# A nanobody against a Caulobacter vibrioides two-component system response regulator

Target sequence: MPPAVIAVIDDDALVRAAIASLIRSYDYQTIVFASAAEFLATPPEAVSCIVSDLQMPELTGLDLARALHAADGPPLILMTAHSTPSARQDAADAGVRAVLEKPLDPEVLVAVIRDAITDRA

Starting nanobody, numbered sequentially along the chain: QVQLQESGGGLVQAGGSLRLSCAASGIISGILAMAWYRQTPGKQRERIAIIVPGDKTDYVDSVKGRFTISRDDAKNTMYLQMNSLIPEDTAVYYCNLLIRRRGKFPNFWGRGTQVTVSS

The two are predicted to dock like this:
Amino acid sequence: MPPAVIAVIDDDALVRAAIASLIRSYDYQTIVFASAAEFLATPPEAVSCIVSDLQMPELTGLDLARALHAADGPPLILMTAHSTPSARQDAADAGVRAVLEKPLDPEVLVAVIRDAITDRA
Amino acid sequence: QVQLQESGGGLVQAGGSLRLSCAASGIISGILAMAWYRQTPGKQRERIAIIVPGDKTDYVDSVKGRFTISRDDAKNTMYLQMNSLIPEDTAVYYCNLLIRRRGKFPNFWGRGTQVTVSS
Repeated sequence: MPPAVIAVIDDDALVRAAIASLIRSYDYQTIVFASAAEFLATPPEAVSCIVSDLQMPELTGLDLARALHAADGPPLILMTAHSTPSARQDAADAGVRAVLEKPLDPEVLVAVIRDAITDRA
Repeated sequence: QVQLQESGGGLVQAGGSLRLSCAASGIISGILAMAWYRQTPGKQRERIAIIVPGDKTDYVDSVKGRFTISRDDAKNTMYLQMNSLIPEDTAVYYCNLLIRRRGKFPNFWGRGTQVTVSS
């Protein structure tokens, strides 16, 4: 069986590469994007889950989550350096599967990805 | 099926303005994004502006501050307001509609409209 494809979106190239490498170490495939707009220009045909930074220039991870929620898109997980109660509420309203604080715990990230993929109906 | 038709292109002097329109017809549901692309001869088509639900937008640096994408849901129409035009903006402009259907991301394209900016 081909491995699930995880999209990784973060405007910081070093963080993006590190997150993608971590996810690949658990036998997933990754496709990386520097922005929400870049993802929306060429979405992978078979994306199982999206891991996106919350704070990005122009289109935020929350803007992307809202667009995907309205269109019944793939599950999305947000990453952030600092979460606030309002950001967590906005994420929940946008159907975000989890909000993870950086620096990420690898086991937590992978568990959330696995749960998002298996809960997809 | 979904059809897109651009209008508003033409010849304009440098420093001038144009407003492009993209009218969408057919069965449209699951809109994820609407965008404008442009293409010069011999080069790949590039996305220059995108708008998503909630009227949130993103632009490439070369047009930021000069171009504005917008939409009118009542008319199923997207717009590109182009100000402070320069000869480098000369291109065929295409509108694009990205939707989400059955696990896929189909795109729909207009036929394009020529914009020519003379010095």

All structures and effects on binding here are computational predictions, not measurements.

## The loops around the target's Leu40

What happens when the binder takes L32F and D58E?

Result: The variant ranks far worse than the start, with no reliable pose. In the start, CDR1's Leu32 rests against target Leu40, Ala67 and Leu68, while CDR2's Asp58 lies near target Glu58. Glutamate keeps that like-charge pairing, but either change could be responsible.

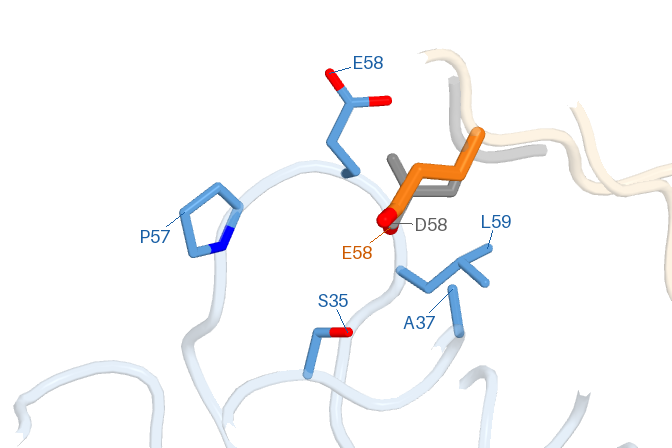
D58E near target Ala37, Glu58 and Leu59, with the old side chain gray, the new one orange and target residues blue. In every panel, a dashed line is a polar contact in that particular model; a bond that most other predictions lack is treated as absent in the text.

How does L32F fare with G30Y and F105D?

Result: It ranks far worse, and its placement is uncertain. Gly30 only grazed target Ala71, but CDR3's Phe105 covered target Pro43 and Pro74, a nonpolar surface that probably suits aspartate poorly.

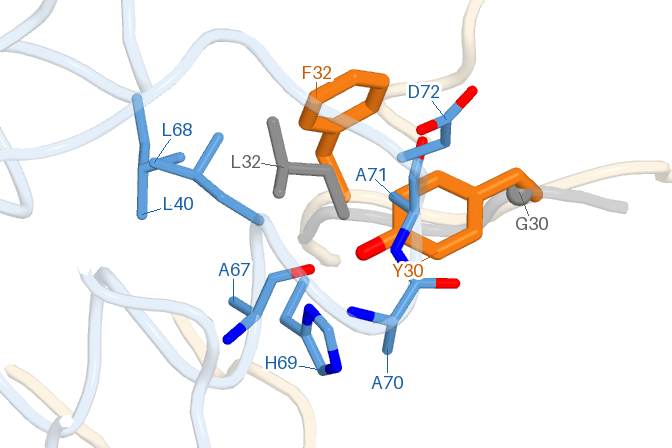
L32F and G30Y, laid onto the earlier pose, near target Leu40, Leu68 and Ala71.

What about D58F, L98I and F105I?

Result: A much weaker binder is expected, and no dependable pose emerges. Leu98 and Phe105 both lay against target Pro43. Isoleucine keeps them hydrophobic, so shape may matter, although the bulky Phe58 could equally be at fault.

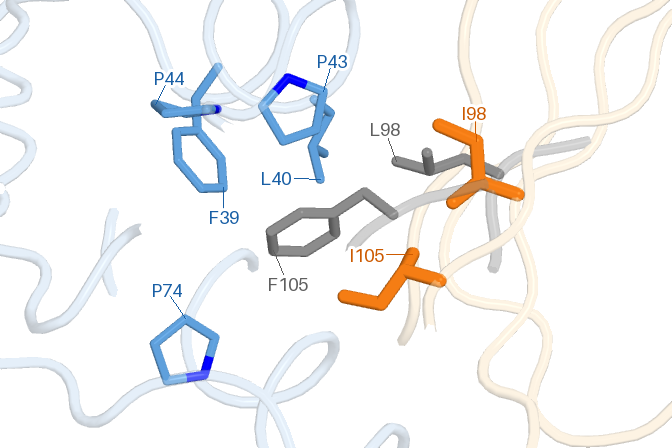
F105I and L98I, laid onto the earlier pose, near target Leu40, Pro43 and Pro74.

What do L32H, I50R and T57L do?

Result: They are expected to hurt greatly, leaving the pose unresolved and the start as the running best. Thr57 had little contact, but Leu32 and Ile50 both touched target Leu40, which plausibly prefers nonpolar neighbors.

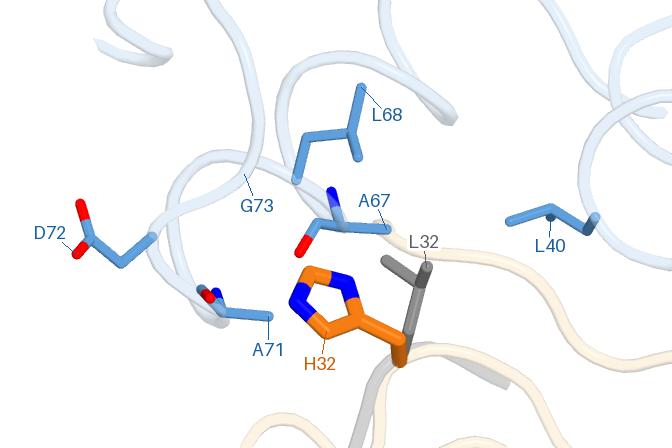
L32H, laid onto the earlier pose, near target Leu40, Ala67 and Leu68.

## The target's Arg120 and Glu58

How does the start respond to D55G, L98N and R100Y?

Result: This variant ranks better and becomes the running best. In CDR3, Asn98 trades leucine's packing for a hydrogen bond to the backbone of target Leu40. Tyr100 lies along target Asp72, Gly73 and Pro74, without arginine's positive charge near target Arg120. Either may help, while binder position 55 has no lasting contact before or after.

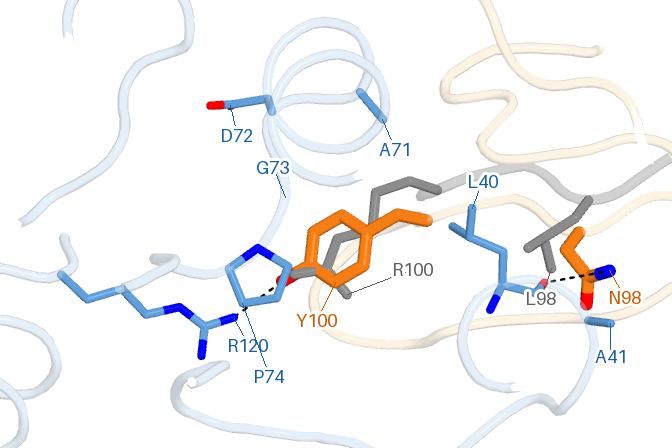
R100Y and L98N near target Leu40, Pro74 and Arg120.

What follows from D58N and Y100R?

Result: The pair ranks far worse. Asn58 removes a charge near target Glu58 but no longer packs against it. Arg100 bonds to the backbone of target Asp72, yet restores the like charge beside Arg120, a possible cause of the decline.

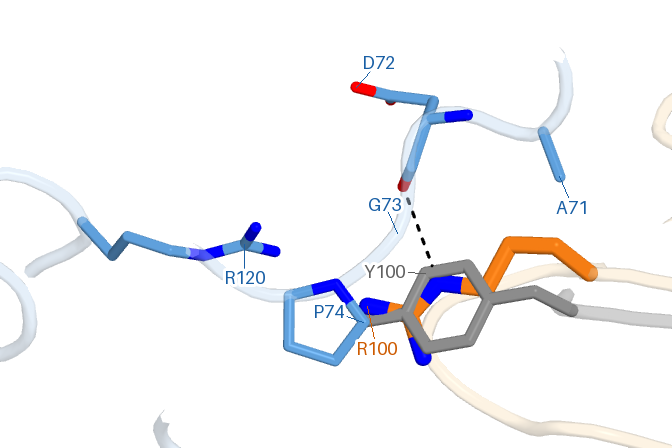
Y100R near target Asp72, Pro74 and Arg120.

And V52T with D58S?

Result: A stronger binder is expected, and both changes join the running best. Thr52 touches target Leu59 as valine did. Ser58 replaces likely repulsion with a hydrogen bond to target Glu58, which also gains one from the backbone of binder Tyr59. These bonds may outweigh lost contacts, including binder Lys56's salt bridge to target Asp63.

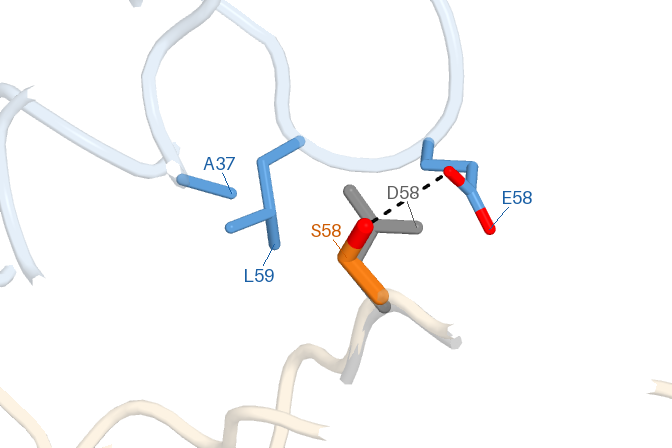
D58S near target Ala37, Glu58 and Leu59.

## CDR3 and the target's proline-containing loops

What is the effect of I31V and F105E?

Result: The variant ranks worse. Binder position 31 stays marginal to the interface. Glu105 gives up phenylalanine's packing on target Phe39, Pro43, Ala46, Val47 and Pro74 and sits near the like-charged Glu45, making it the likelier culprit.

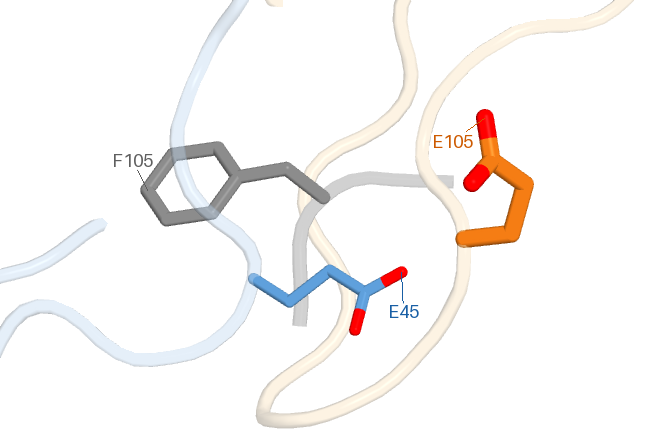
F105E near target Glu45, with the old binder laid onto the new pose.

How do T57A, S58F and F105I compare with the running best?

Result: They rank far worse, with no trustworthy pose. Thr57 was peripheral, but phenylalanine cannot make Ser58's side-chain hydrogen bond, and isoleucine lacks Phe105's broad ring. Either loss could matter.

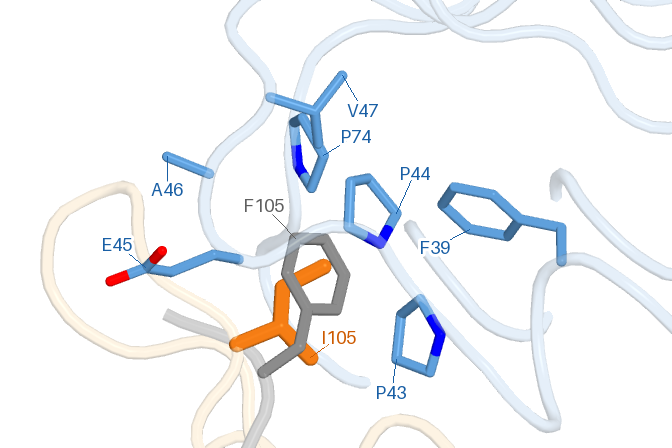
F105I near target Phe39, Pro43 and Pro74.

What comes of K56Y and N98W?

Result: Binding is expected to be much weaker, and the complex cannot be placed with confidence. Lys56 had touched target Asp63, and Asn98 target Ala41. Tryptophan may be too large so close to that helix.

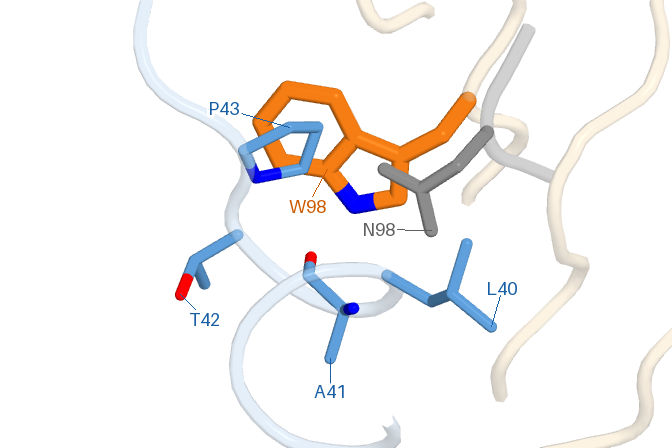
N98W near target Leu40, Ala41 and Pro43.

What if the binder takes T52V and Y100E?

Result: It ranks far worse. Val52 only brushes target Leu59. Glu100 forms a salt bridge with target Arg120, where tyrosine had a hydrogen bond, but loses the packing on Asp72. Charge pairing apparently cannot make up for the combined losses.

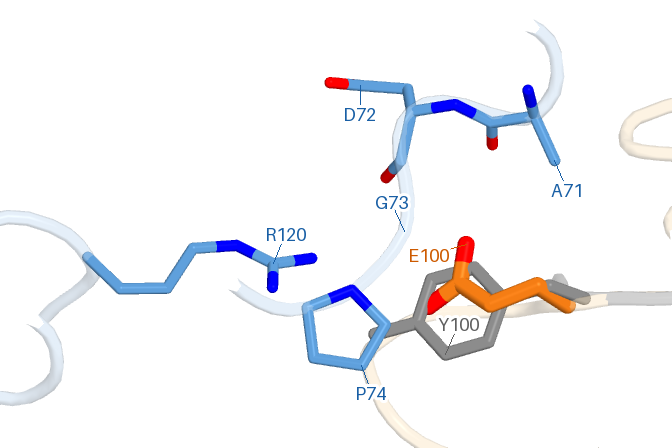
Y100E near target Asp72, Pro74 and Arg120.

## The target helices bearing Ala41 and Ala67

Where do P53I, P106L and N107S leave the design?

Result: It ranks better, so the running best takes all three. In CDR2, Ile53 settles against target Ala67, which proline hardly reached. Binder positions 106 and 107 make no stable contact before or after, yet Asn98 now bonds to the backbones of target Leu40 and Ala41. Better packing or a subtly reshaped CDR3 could be responsible.

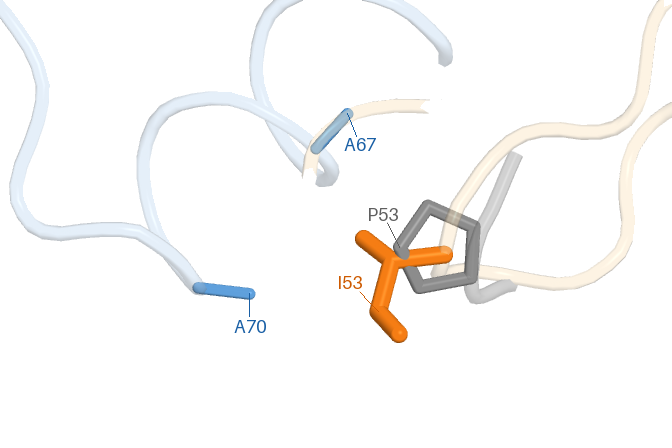
P53I near target Ala67 and Ala70.

What do L32F and F105W bring?

Result: They are expected to hurt. Phe32 contacts target Leu40, Ala67 and Leu68 but leaves Ala71. Trp105 reaches target Leu68 while losing Glu45, Ala46 and Val47, and binder Lys104's salt bridge to Glu45 disappears. The larger residues may shift CDR3 away from that loop.

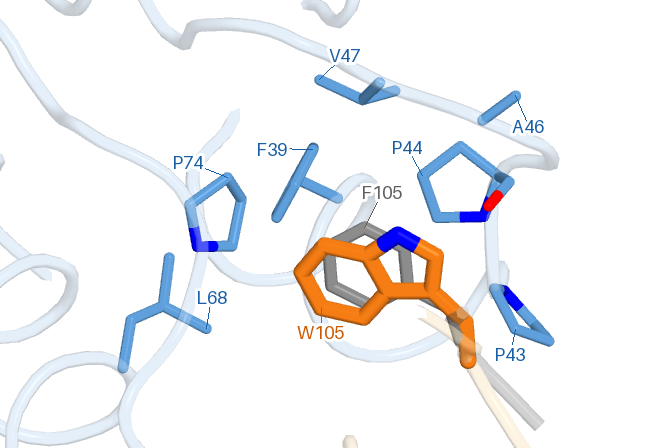
F105W near target Phe39, Pro43, Leu68 and Pro74.

How about I50L, Y59G and G103L?

Result: The ranking is essentially unchanged, and the running best stays. Leu50 keeps target Leu40 and Ala41, though not Ala37, and position 103 remains peripheral. Gly59 preserves the hydrogen bond to target Glu58, which comes from the binder's backbone and needs no tyrosine ring.

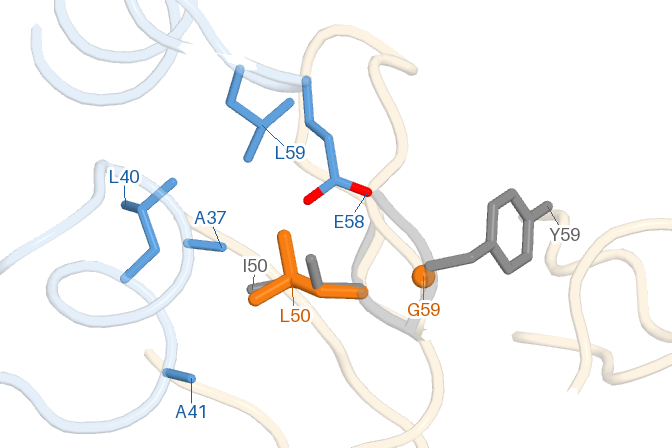
I50L and Y59G near target Leu40, Ala41 and Glu58.

What happens with I53F, K56L and N98I?

Result: The variant ranks far worse. Phe53 loses target Ala67 and only skims Ala70, while Leu56 still touches target Asp63. Ile98 packs against target Ala41 and Pro43, but its side chain cannot hydrogen-bond. Losing Asn98's backbone partners and Ile53's fit may both contribute.

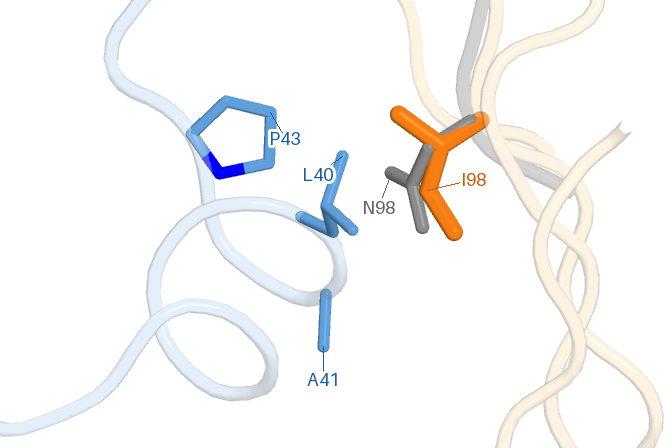
N98I near target Leu40, Ala41 and Pro43.

How do I50R and N96D perform?

Result: A much weaker binder is expected. Arg50 gains a salt bridge to target Glu58 but leaves Ala37 and Ala41, as does the binder's framework Arg47. Asp96 loses asparagine's faint contact with Ala41. The lost packing seems to outweigh the new charge pair.

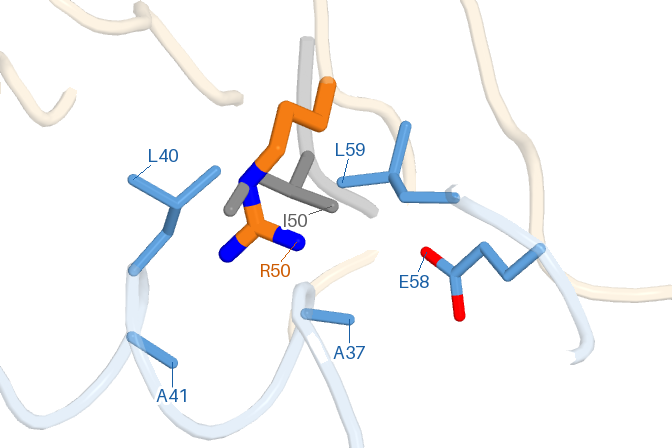
I50R near target Ala37, Leu40, Ala41 and Glu58.

What about L32V, I53P and N98D?

Result: This combination ranks worse. The shorter Val32 touches target Leu40 instead of Leu68 and Ala71, while Pro53 retains Ala67. Asp98 loses both hydrogen bonds to the target backbone, plausibly because it lacks asparagine's amide donor.

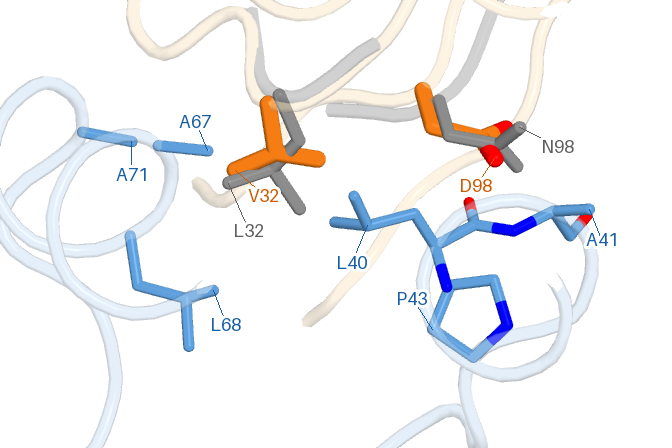
L32V and N98D near target Leu40, Ala41, Leu68 and Ala71.

What is the effect of G30E, Y59I and Y100K?

Result: They are expected to hurt greatly. Glu30 gains packing on target Ala71, and Ile59 keeps the backbone bond to target Glu58. Lys100 bonds to the backbone of target Asp72 but loses Pro74 and the hydrogen bond to Arg120, making it a reasonable suspect.

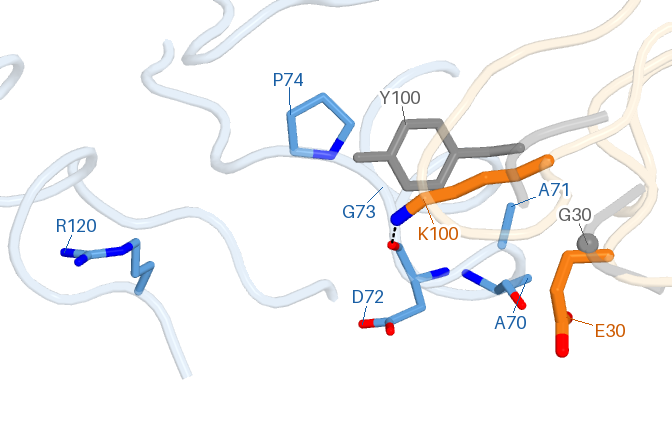
Y100K and G30E near target Ala71, Asp72, Pro74 and Arg120.

## The interface as a whole

The overall best carries V52T, P53I, D55G, D58S, L98N, R100Y, P106L and N107S. It ranks far better than the start, with a confidently predicted interface.

Its sequence: QVQLQESGGGLVQAGGSLRLSCAASGIISGILAMAWYRQTPGKQRERIAIITIGGKTSYVDSVKGRFTISRDDAKNTMYLQMNSLIPEDTAVYYCNLNIYRRGKFLSFWGRGTQVTVSS

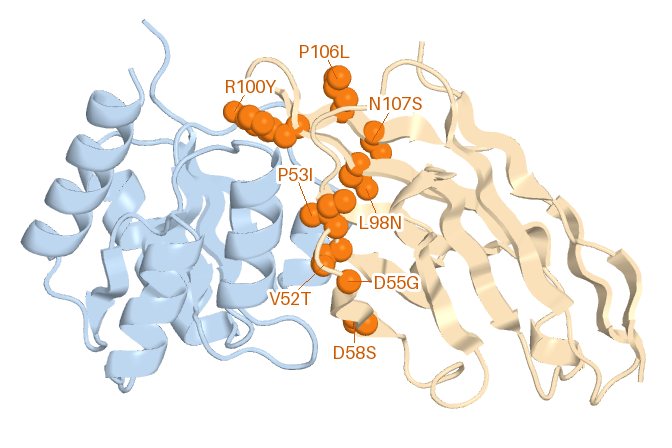
The whole complex, with the target pale blue, the binder pale orange and side chains that differ from the start as orange spheres.

Because changes always came in groups, each position's preference is an inference. In CDR3, the predictions favor Asn98 as a hydrogen-bond donor to the backbone of target Leu40 and Ala41, and an uncharged aromatic Tyr100 between target Pro74 and Arg120. They also favor Phe105 across the nonpolar patch around target Pro43, with Lys104 paired to target Glu45.

In CDR1 and CDR2, they favor medium-sized aliphatic side chains: Leu32 against target Leu68 and Ala71, isoleucine or leucine at 50 against target Leu40, and Ile53 against target Ala67. Thr52 rests on target Leu59, and a small, neutral Ser58 hydrogen-bonds to target Glu58.

The predictions argue against charged side chains at binder positions 50, 98, 100 and 105, aromatic rings at 32, 53 and 58, and tryptophan at 98 or 105. Above all, they discourage trading close packing or backbone hydrogen bonds for a new salt bridge.